The target is the ribonuclease P protein component from Leeia: MPVSASDAGGVDHRFSRQYRLTKTDEYSSVFGFRRSFRGQYFQLLYRPVPGGLPRLGIVVSKKVAKAAHDRNYAKRVCREFFRLHRALFAGHDVVIRVQARLLPSQSDLFRQELFSLSRRLRVSS

The starting design is a 76-residue minibinder: MKKEKDFDDFYDYDEEEMNKIFKRAKKYAKKYKGISEEQIRLLVEALAQMYDDEDEVMKQFKKAIKKYEKERKKEQ

Predicted structure:
Amino acid sequence: MPVSASDAGGVDHRFSRQYRLTKTDEYSSVFGFRRSFRGQYFQLLYRPVPGGLPRLGIVVSKKVAKAAHDRNYAKRVCREFFRLHRALFAGHDVVIRVQARLLPSQSDLFRQELFSLSRRLRVSS
Amino acid sequence: MKKEKDFDDFYDYDEEEMNKIFKRAKKYAKKYKGISEEQIRLLVEALAQMYDDEDEVMKQFKKAIKKYEKERKKEQ
Repeated sequence: MPVSASDAGGVDHRFSRQYRLTKTDEYSSVFGFRRSFRGQYFQLLYRPVPGGLPRLGIVVSKKVAKAAHDRNYAKRVCREFFRLHRALFAGHDVVIRVQARLLPSQSDLFRQELFSLSRRLRVSS
Repeated sequence: MKKEKDFDDFYDYDEEEMNKIFKRAKKYAKKYKGISEEQIRLLVEALAQMYDDEDEVMKQFKKAIKKYEKERKKEQ
């Protein structure tokens, strides 16, 4: 028998499909819940899913990241943060919307803001 | 070849194309009273990342809006 709950946290550290919002209606459900936390660089939109695995979607505003490499960098920042801090997102479907251009020289600010916004999911649930 | 992009990929609509899609989406959504312009923009932005065809983006947008409206009415 596979080990049950004790292996859940150690079994899959990848950003596999179960942790992704991939369908239109999944994004629409988050946006329709109309709850978010907003910082300088990110808007974190969420919808509680009690008992569910955390799932992430990413939206990058073309207004603030017109070049594809800037948008790809922004997506990578959000994905890596989610992978490293998945527990903060537990019980929620979350969309991170990037609302400012992300310069690599400021990466510590991005991580600090993402952490600040994401820990609020723990308080709000 | 017409599959949804992987999570790490973006389709590359330019600003003019995005504005065109957004205008089409707003026009369709006018008949739905509970949907804000921000909600429309967020959904269009998300769909444009998933599909490389403007008509497919609009098809998916319409499906999502109809489903949202049905679920909203059930909760009234």

All structures and binding outcomes here are computed predictions, not measurements.

In the binder, Asp8 bonds to target Lys75 and Arg79, Phe10 touches target Val60 and Lys75, and Leu42 touches target Phe31 and Arg97. Is D8K/F10Y/L42F predicted to bind better? No, worse, and the starting design remains the incumbent. The variant has no reliable placement, though Lys8 may repel the basic residues that Asp8 engaged.

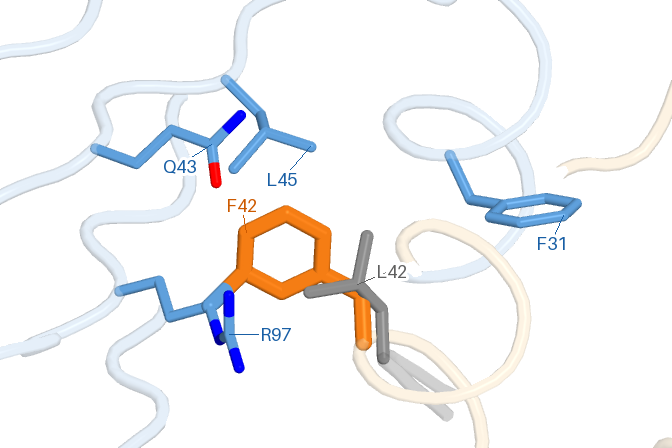
L42F beside target Phe31, Gln43, Leu45 and Arg97, with the old side chain gray, the new orange and the target's blue. These views use one predicted model apiece and draw its polar contacts as dashes; the discussion ignores those that don't recur across predictions.

Does K2A/F10N/L43M weaken or strengthen the grip? Binder Lys2 has no lasting partner, Phe10 touches target Val60 and Lys75, and Leu43 meets target Ser28 and Phe31. The predicted grip is essentially unchanged. Met43 keeps leucine's contacts while Ala2 and Asn10 hold none, suggesting that the Phe10 ring is dispensable.

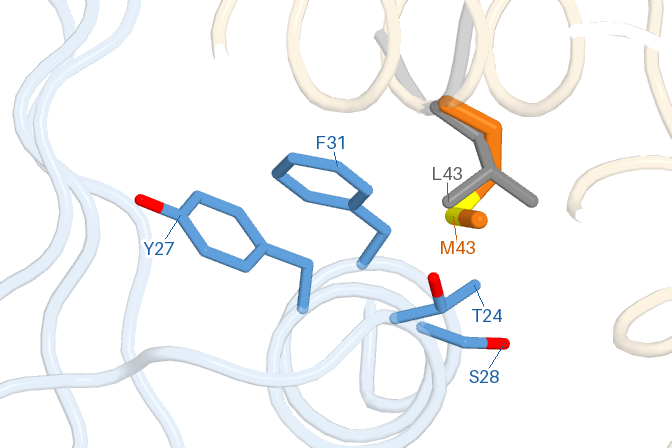
L43M with target Thr24, Tyr27, Ser28 and Phe31.

Is D8S/F10L/L47K an upgrade or a downgrade, given that binder Asp8 pairs with target Arg79, Phe10 touches target Val60, and Leu47 rests against target Thr24? A large predicted downgrade, with no dependable pose. Losing a salt bridge and bringing lysine to a basic surface could both contribute.

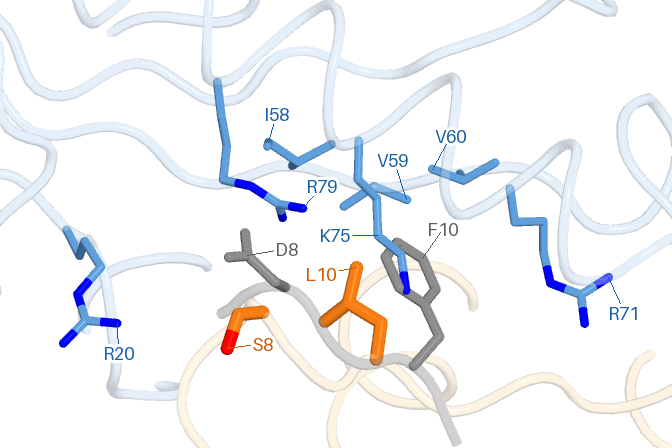
F10L/D8S with target Arg20, Val60, Arg71, Lys75 and Arg79.

Binder Phe10 lies against target Val60 and Lys75, and Gln60, in helix 3, hydrogen-bonds to target Thr24. What is the impact of F10Y/Q60L? Predicted binding strength decreases, and the pose is uncertain. Leucine's side chain cannot make that hydrogen bond, but Tyr10, shared with the first trial, is also suspect.

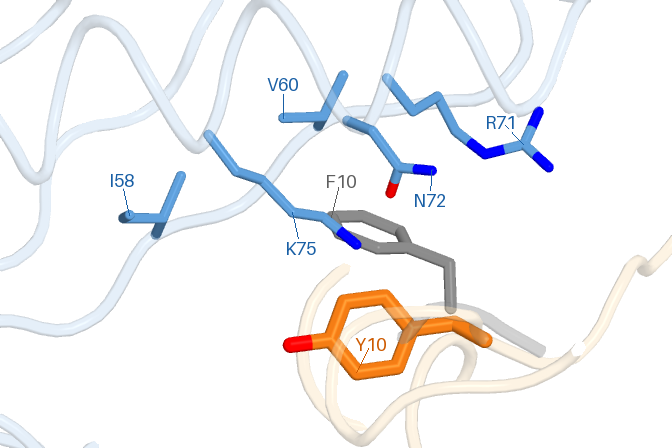
F10Y with target Val60, Arg71 and Lys75.

Does F10D/E75Q improve binding, when binder Phe10 touches target Val60 and Lys75 and the binder's Glu75 has no stable contact? Yes, predicted binding rises greatly, making this the incumbent. Asp10 forms salt bridges with target Arg71 and Lys75, while Gln75 stays free. An acid plausibly suits this basic patch better than a ring, although the trial isolates neither replacement.

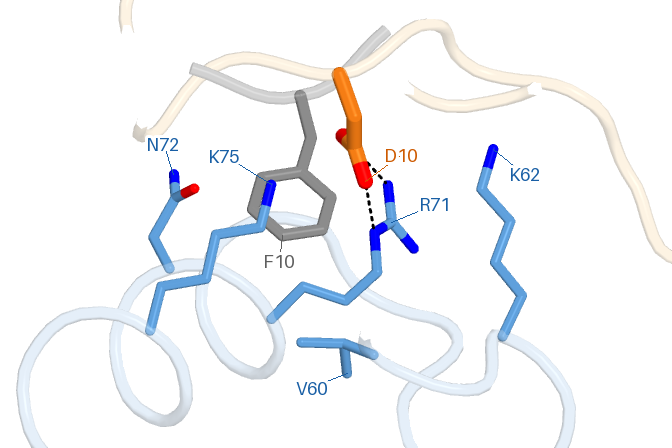
F10D with target Val60, Lys62, Arg71 and Lys75.

Binder Glu45 pairs with target Arg97, Gln49 hydrogen-bonds to the target backbone at Ile58 and Val60, and Tyr68 covers target Gly32. Is E45R/Q49M/Y68K predicted to be the better binder? No, far worse, with no trustworthy placement. Arg45 probably faces a like charge, and methionine cannot reproduce glutamine's hydrogen bonds to the strand.

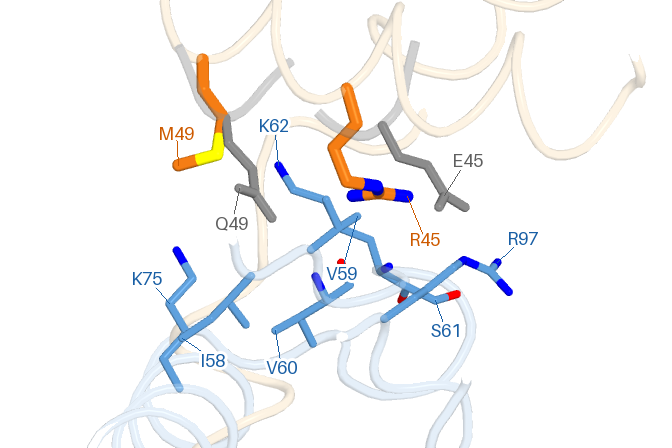
Q49M/E45R laid onto the earlier design's pose, with target Ile58, Val60 and Arg97.

Would E4V/D8G/Y68R tighten or loosen the grip? Binder Glu4 has no regular partner, Asp8 pairs with target Arg79, and Tyr68 lies over target Gly32. The modelled grip loosens greatly. None of the new residues holds a contact, so the lost salt bridge and ring packing are likely causes.

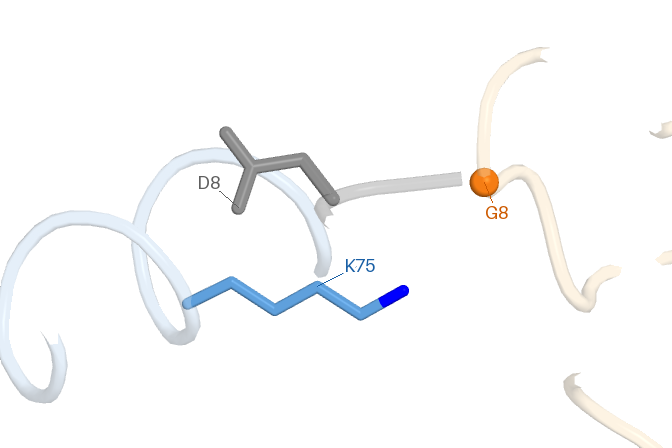
D8G near target Lys75, with the old binder laid onto the variant's pose.

Binder Phe7 touches target Arg20, Glu38 bonds to target Arg38 and Gln43, and Met50 meets target Thr24 and Tyr27. Is F7K/E38D/M50L a step up or down? A predicted step up, and the new incumbent. The pose shifts: Lys7 is free, Asp38 pairs with target Arg97, and Leu50 nestles against target Thr22, Lys23 and Tyr27. The shorter side chains may seat helix 2 better, though no single replacement can be credited.

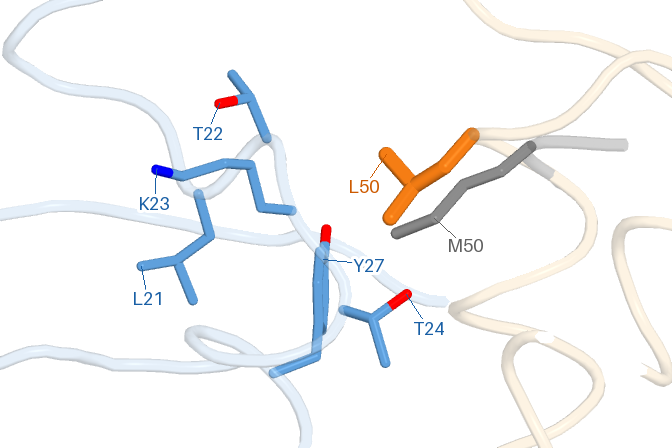
M50L with target Thr22, Lys23, Thr24 and Tyr27.

What does D9A/Q60E do, where binder Asp9 grazes target Arg20 and Gln60 hydrogen-bonds to target Thr24? Computed binding strength is about the same, so the incumbent stays. Ala9 has no lasting contact and Glu60 keeps the hydrogen bond, presumably because an acid can accept it as an amide does.

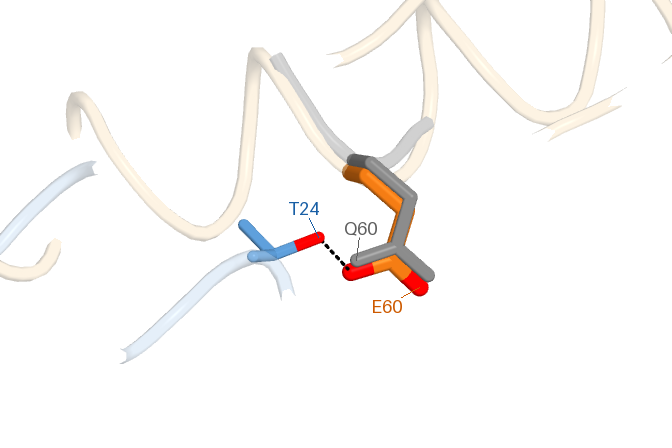
Q60E with target Thr24.

Binder Asp38 pairs with target Arg97, and Leu50 touches target Thr22, Lys23 and Tyr27. Does D38E/L50I help? No, predicted binding is far worse. Glu38 returns to target Arg38 and Gln43, Ile50 retains only target Tyr27, and binder Arg41 comes near the target's like-charged Arg97. Since earlier incumbents carried Glu38, isoleucine's branching near the backbone is a plausible but unproven cause.

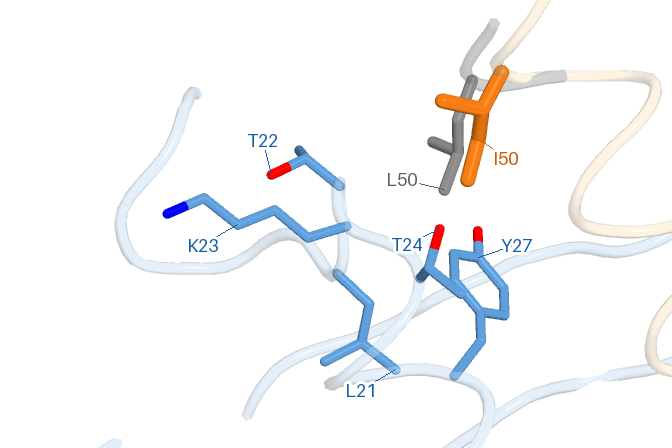
L50I with target Thr22, Lys23 and Tyr27.

Is L42G/K63R/A64M expected to beat the incumbent? Binder Leu42 sits among target Phe31, Leu45, Val59 and Arg97; Lys63 grazes target Asp25, and Ala64 target Thr24 and Ser28. No, it is predicted far worse and cannot be placed reliably. Glycine probably leaves a hydrophobic hollow unfilled, and Met64 may crowd the target's helix.

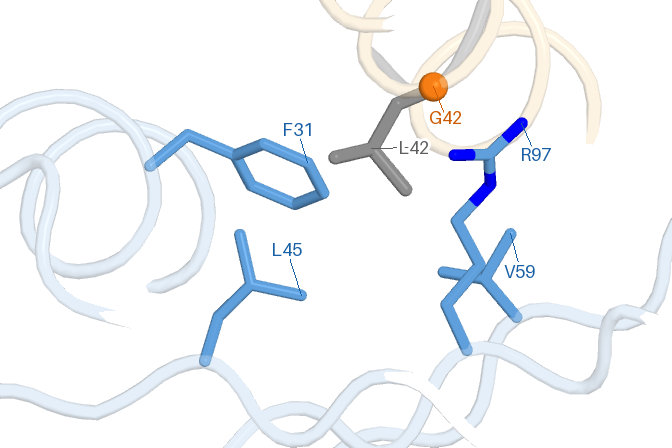
L42G with target Phe31, Leu45, Val59 and Arg97.

Binder Asp6 brushes target Asn72 and Lys75, Gln39 brushes target Arg34, and Tyr68 hydrogen-bonds to that arginine while covering target Gly32. Does D6N/Q39E/Y68F weaken or strengthen the grip? It strengthens the predicted grip and becomes the incumbent. Asn6 stays marginal, Glu39 forms a salt bridge with target Arg34, and Phe68 lies against target Phe31, Gly32 and Arg34. A charged partner may serve the arginine better than tyrosine's hydroxyl did.

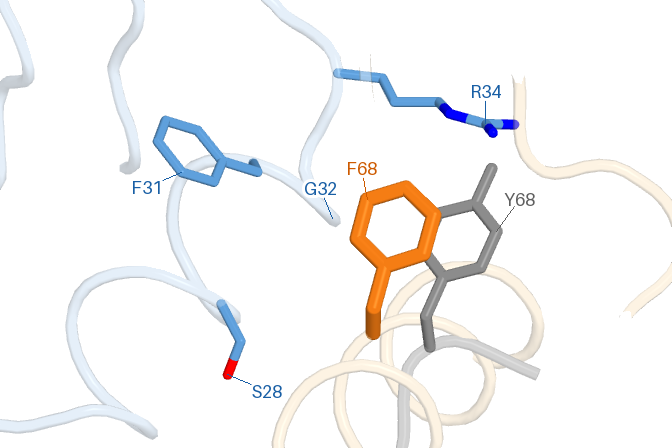
Y68F with target Ser28, Phe31, Gly32 and Arg34.

Is L42S/A46W an upgrade or a downgrade, with binder Leu42 touching target Phe31 and Arg97, and Ala46 tucked against target Tyr27 and Phe31? A large predicted downgrade, without a convincing pose. Serine likely gives up hydrophobic packing, while tryptophan may be too bulky for alanine's place.

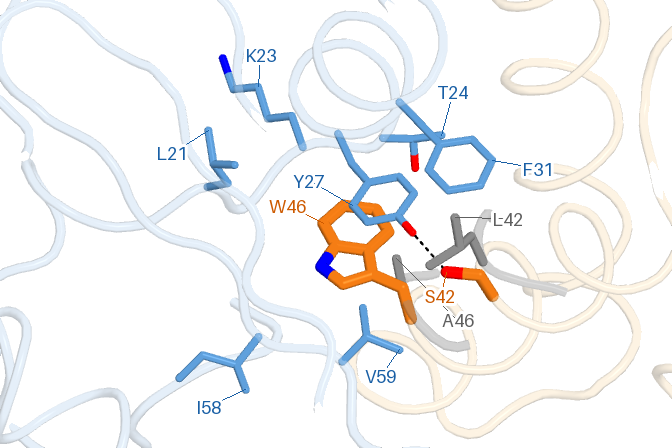
A46W/L42S with target Tyr27, Phe31, Ile58 and Val59.

Binder Asn19 has no stable partner, Leu43 meets target Ser28 and Phe31, and Lys67 pairs with target Asp25. How does N19K/L43P/K67G affect binding? Predicted strength falls sharply. Lys19 is free, Pro43 keeps only target Phe31, and Gly67 loses the salt bridge. Proline and glycine may also destabilize helices 2 and 3.

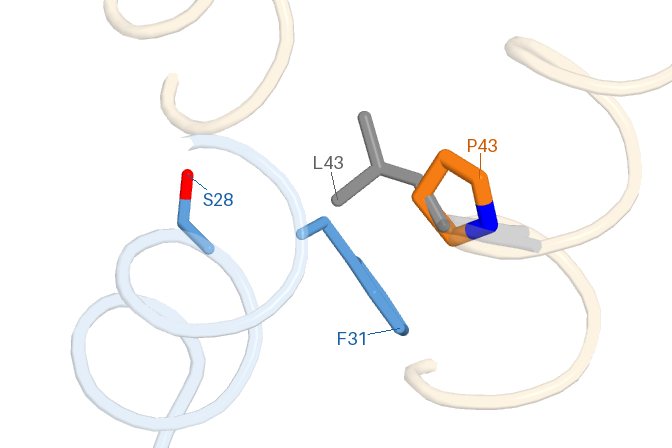
L43P with target Ser28 and Phe31.

Does D12Y/L43V/F68H improve binding? Binder Asp12 pairs with target Lys62 and Arg71, Leu43 touches target Ser28 and Phe31, and Phe68 covers target Phe31, Gly32 and Arg34. No, predicted binding is much worse, and no clear pose emerges. The variant probably sacrifices both charge pairing and nonpolar packing.

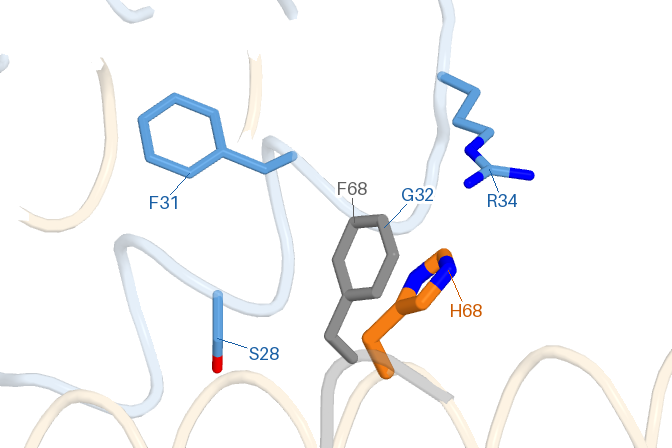
F68H laid onto the earlier design's pose, with target Phe31, Gly32 and Arg34.

Binder Tyr13 skims target Lys62 and Arg71, while Gln75 touches target Phe33 and hydrogen-bonds to the backbone of target Gly32. Is Y13N/Q75H predicted to bind better? Yes, and it becomes the incumbent. Asn13 is free and His75 keeps only target Phe33, which does not explain the gain. Changes elsewhere might, including a salt bridge from binder Glu45 to target Arg97.

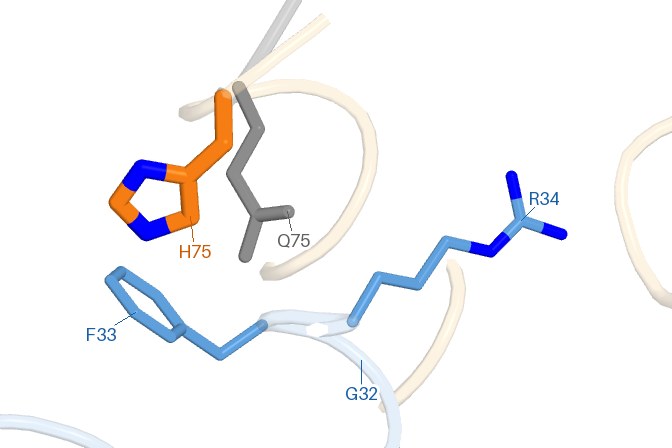
Q75H with target Gly32, Phe33 and Arg34.

Would F22L/A46M/R72A tighten or loosen the grip? Binder Phe22 has no steady partner, Ala46 touches target Tyr27 and Phe31, and Arg72 lies against the target's like-charged Arg34. The predicted grip loosens. Leu22 and Ala72 hold no contacts. Met46 additionally reaches target Val59 and Val95, but binder Leu43, Leu47 and Gln49 lose contacts, suggesting that the added bulk displaces helix 2.

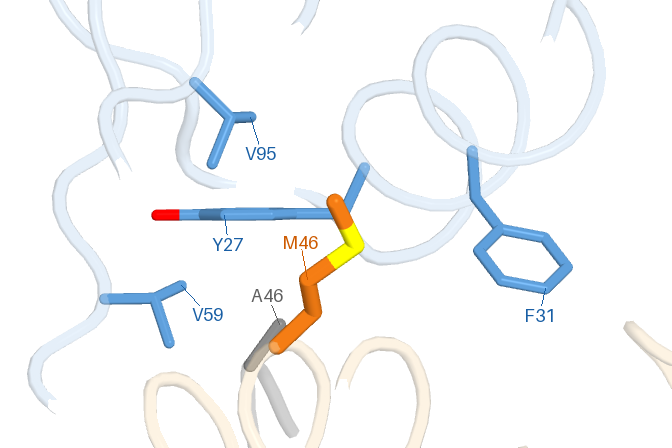
A46M with target Tyr27, Phe31, Val59 and Val95.

Binder Lys5 and Lys7, in the opening loop, lack lasting contacts, and His75 touches target Phe33. What is the impact of K5E/K7P/H75Q? Predicted strength is essentially unaffected, and the incumbent stays. Glu5 is free, Pro7 grazes target Arg79, and Gln75 still meets target Phe33, so these positions appear tolerant.

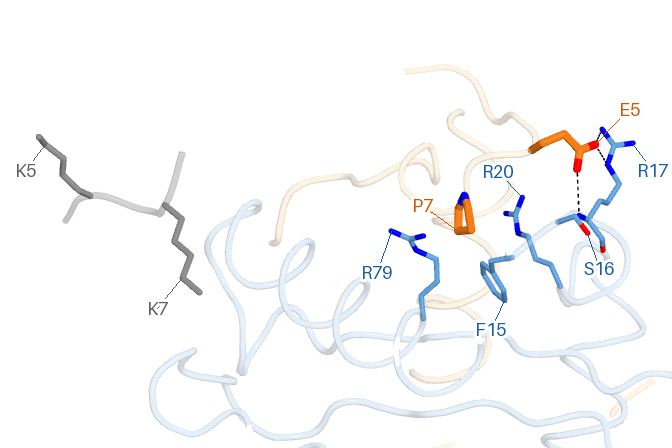
K7P/K5E near target Phe15, Arg20 and Arg79, with the old binder laid onto the variant's pose.

The best design overall, predicted to bind far better than the start, carries D6N/F7K/F10D/Y13N/E38D/Q39E/M50L/Y68F/E75H: MKKEKNKDDDYDNDEEEMNKIFKRAKKYAKKYKGISEDEIRLLVEALAQLYDDEDEVMKQFKKAIKKFEKERKKHQ

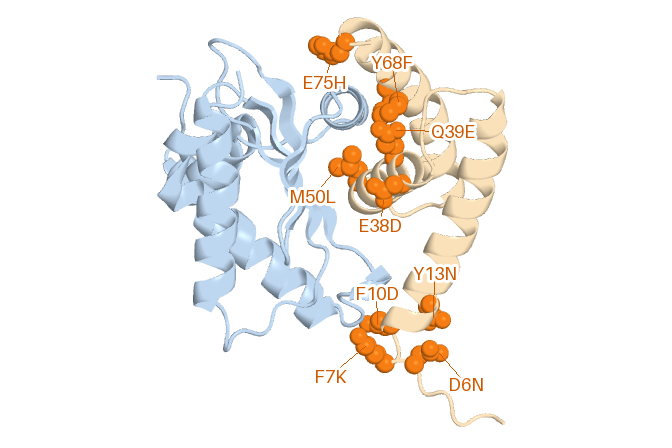
The final complex, with the target pale blue, the binder pale orange and side chains that differ from the start as orange spheres.

The predictions favor a binder whose helix 2 fits closely around target Tyr27 and Phe31, with leucine at binder positions 42 and 50, leucine or methionine at 43, and a small alanine at 46. Phe68 extends this nonpolar surface from helix 3, and Gln49 supplies an amide for the backbone of the target's strand.

Around that core they favor acids facing the target's basic residues: Asp38 and Glu45 for target Arg97, Glu39 for target Arg34, and an acidic helix 1 near target Lys62 and Arg71. Asp10 arrives with the largest gain, although binder Asp14 makes that helix's salt bridge in the final model.

They disfavor bulk at binder position 46, very small residues at 42, proline or glycine in the contacting helices, and basic residues at 45, 47 or 68. Because every trial combines replacements, each single-position preference remains an inference.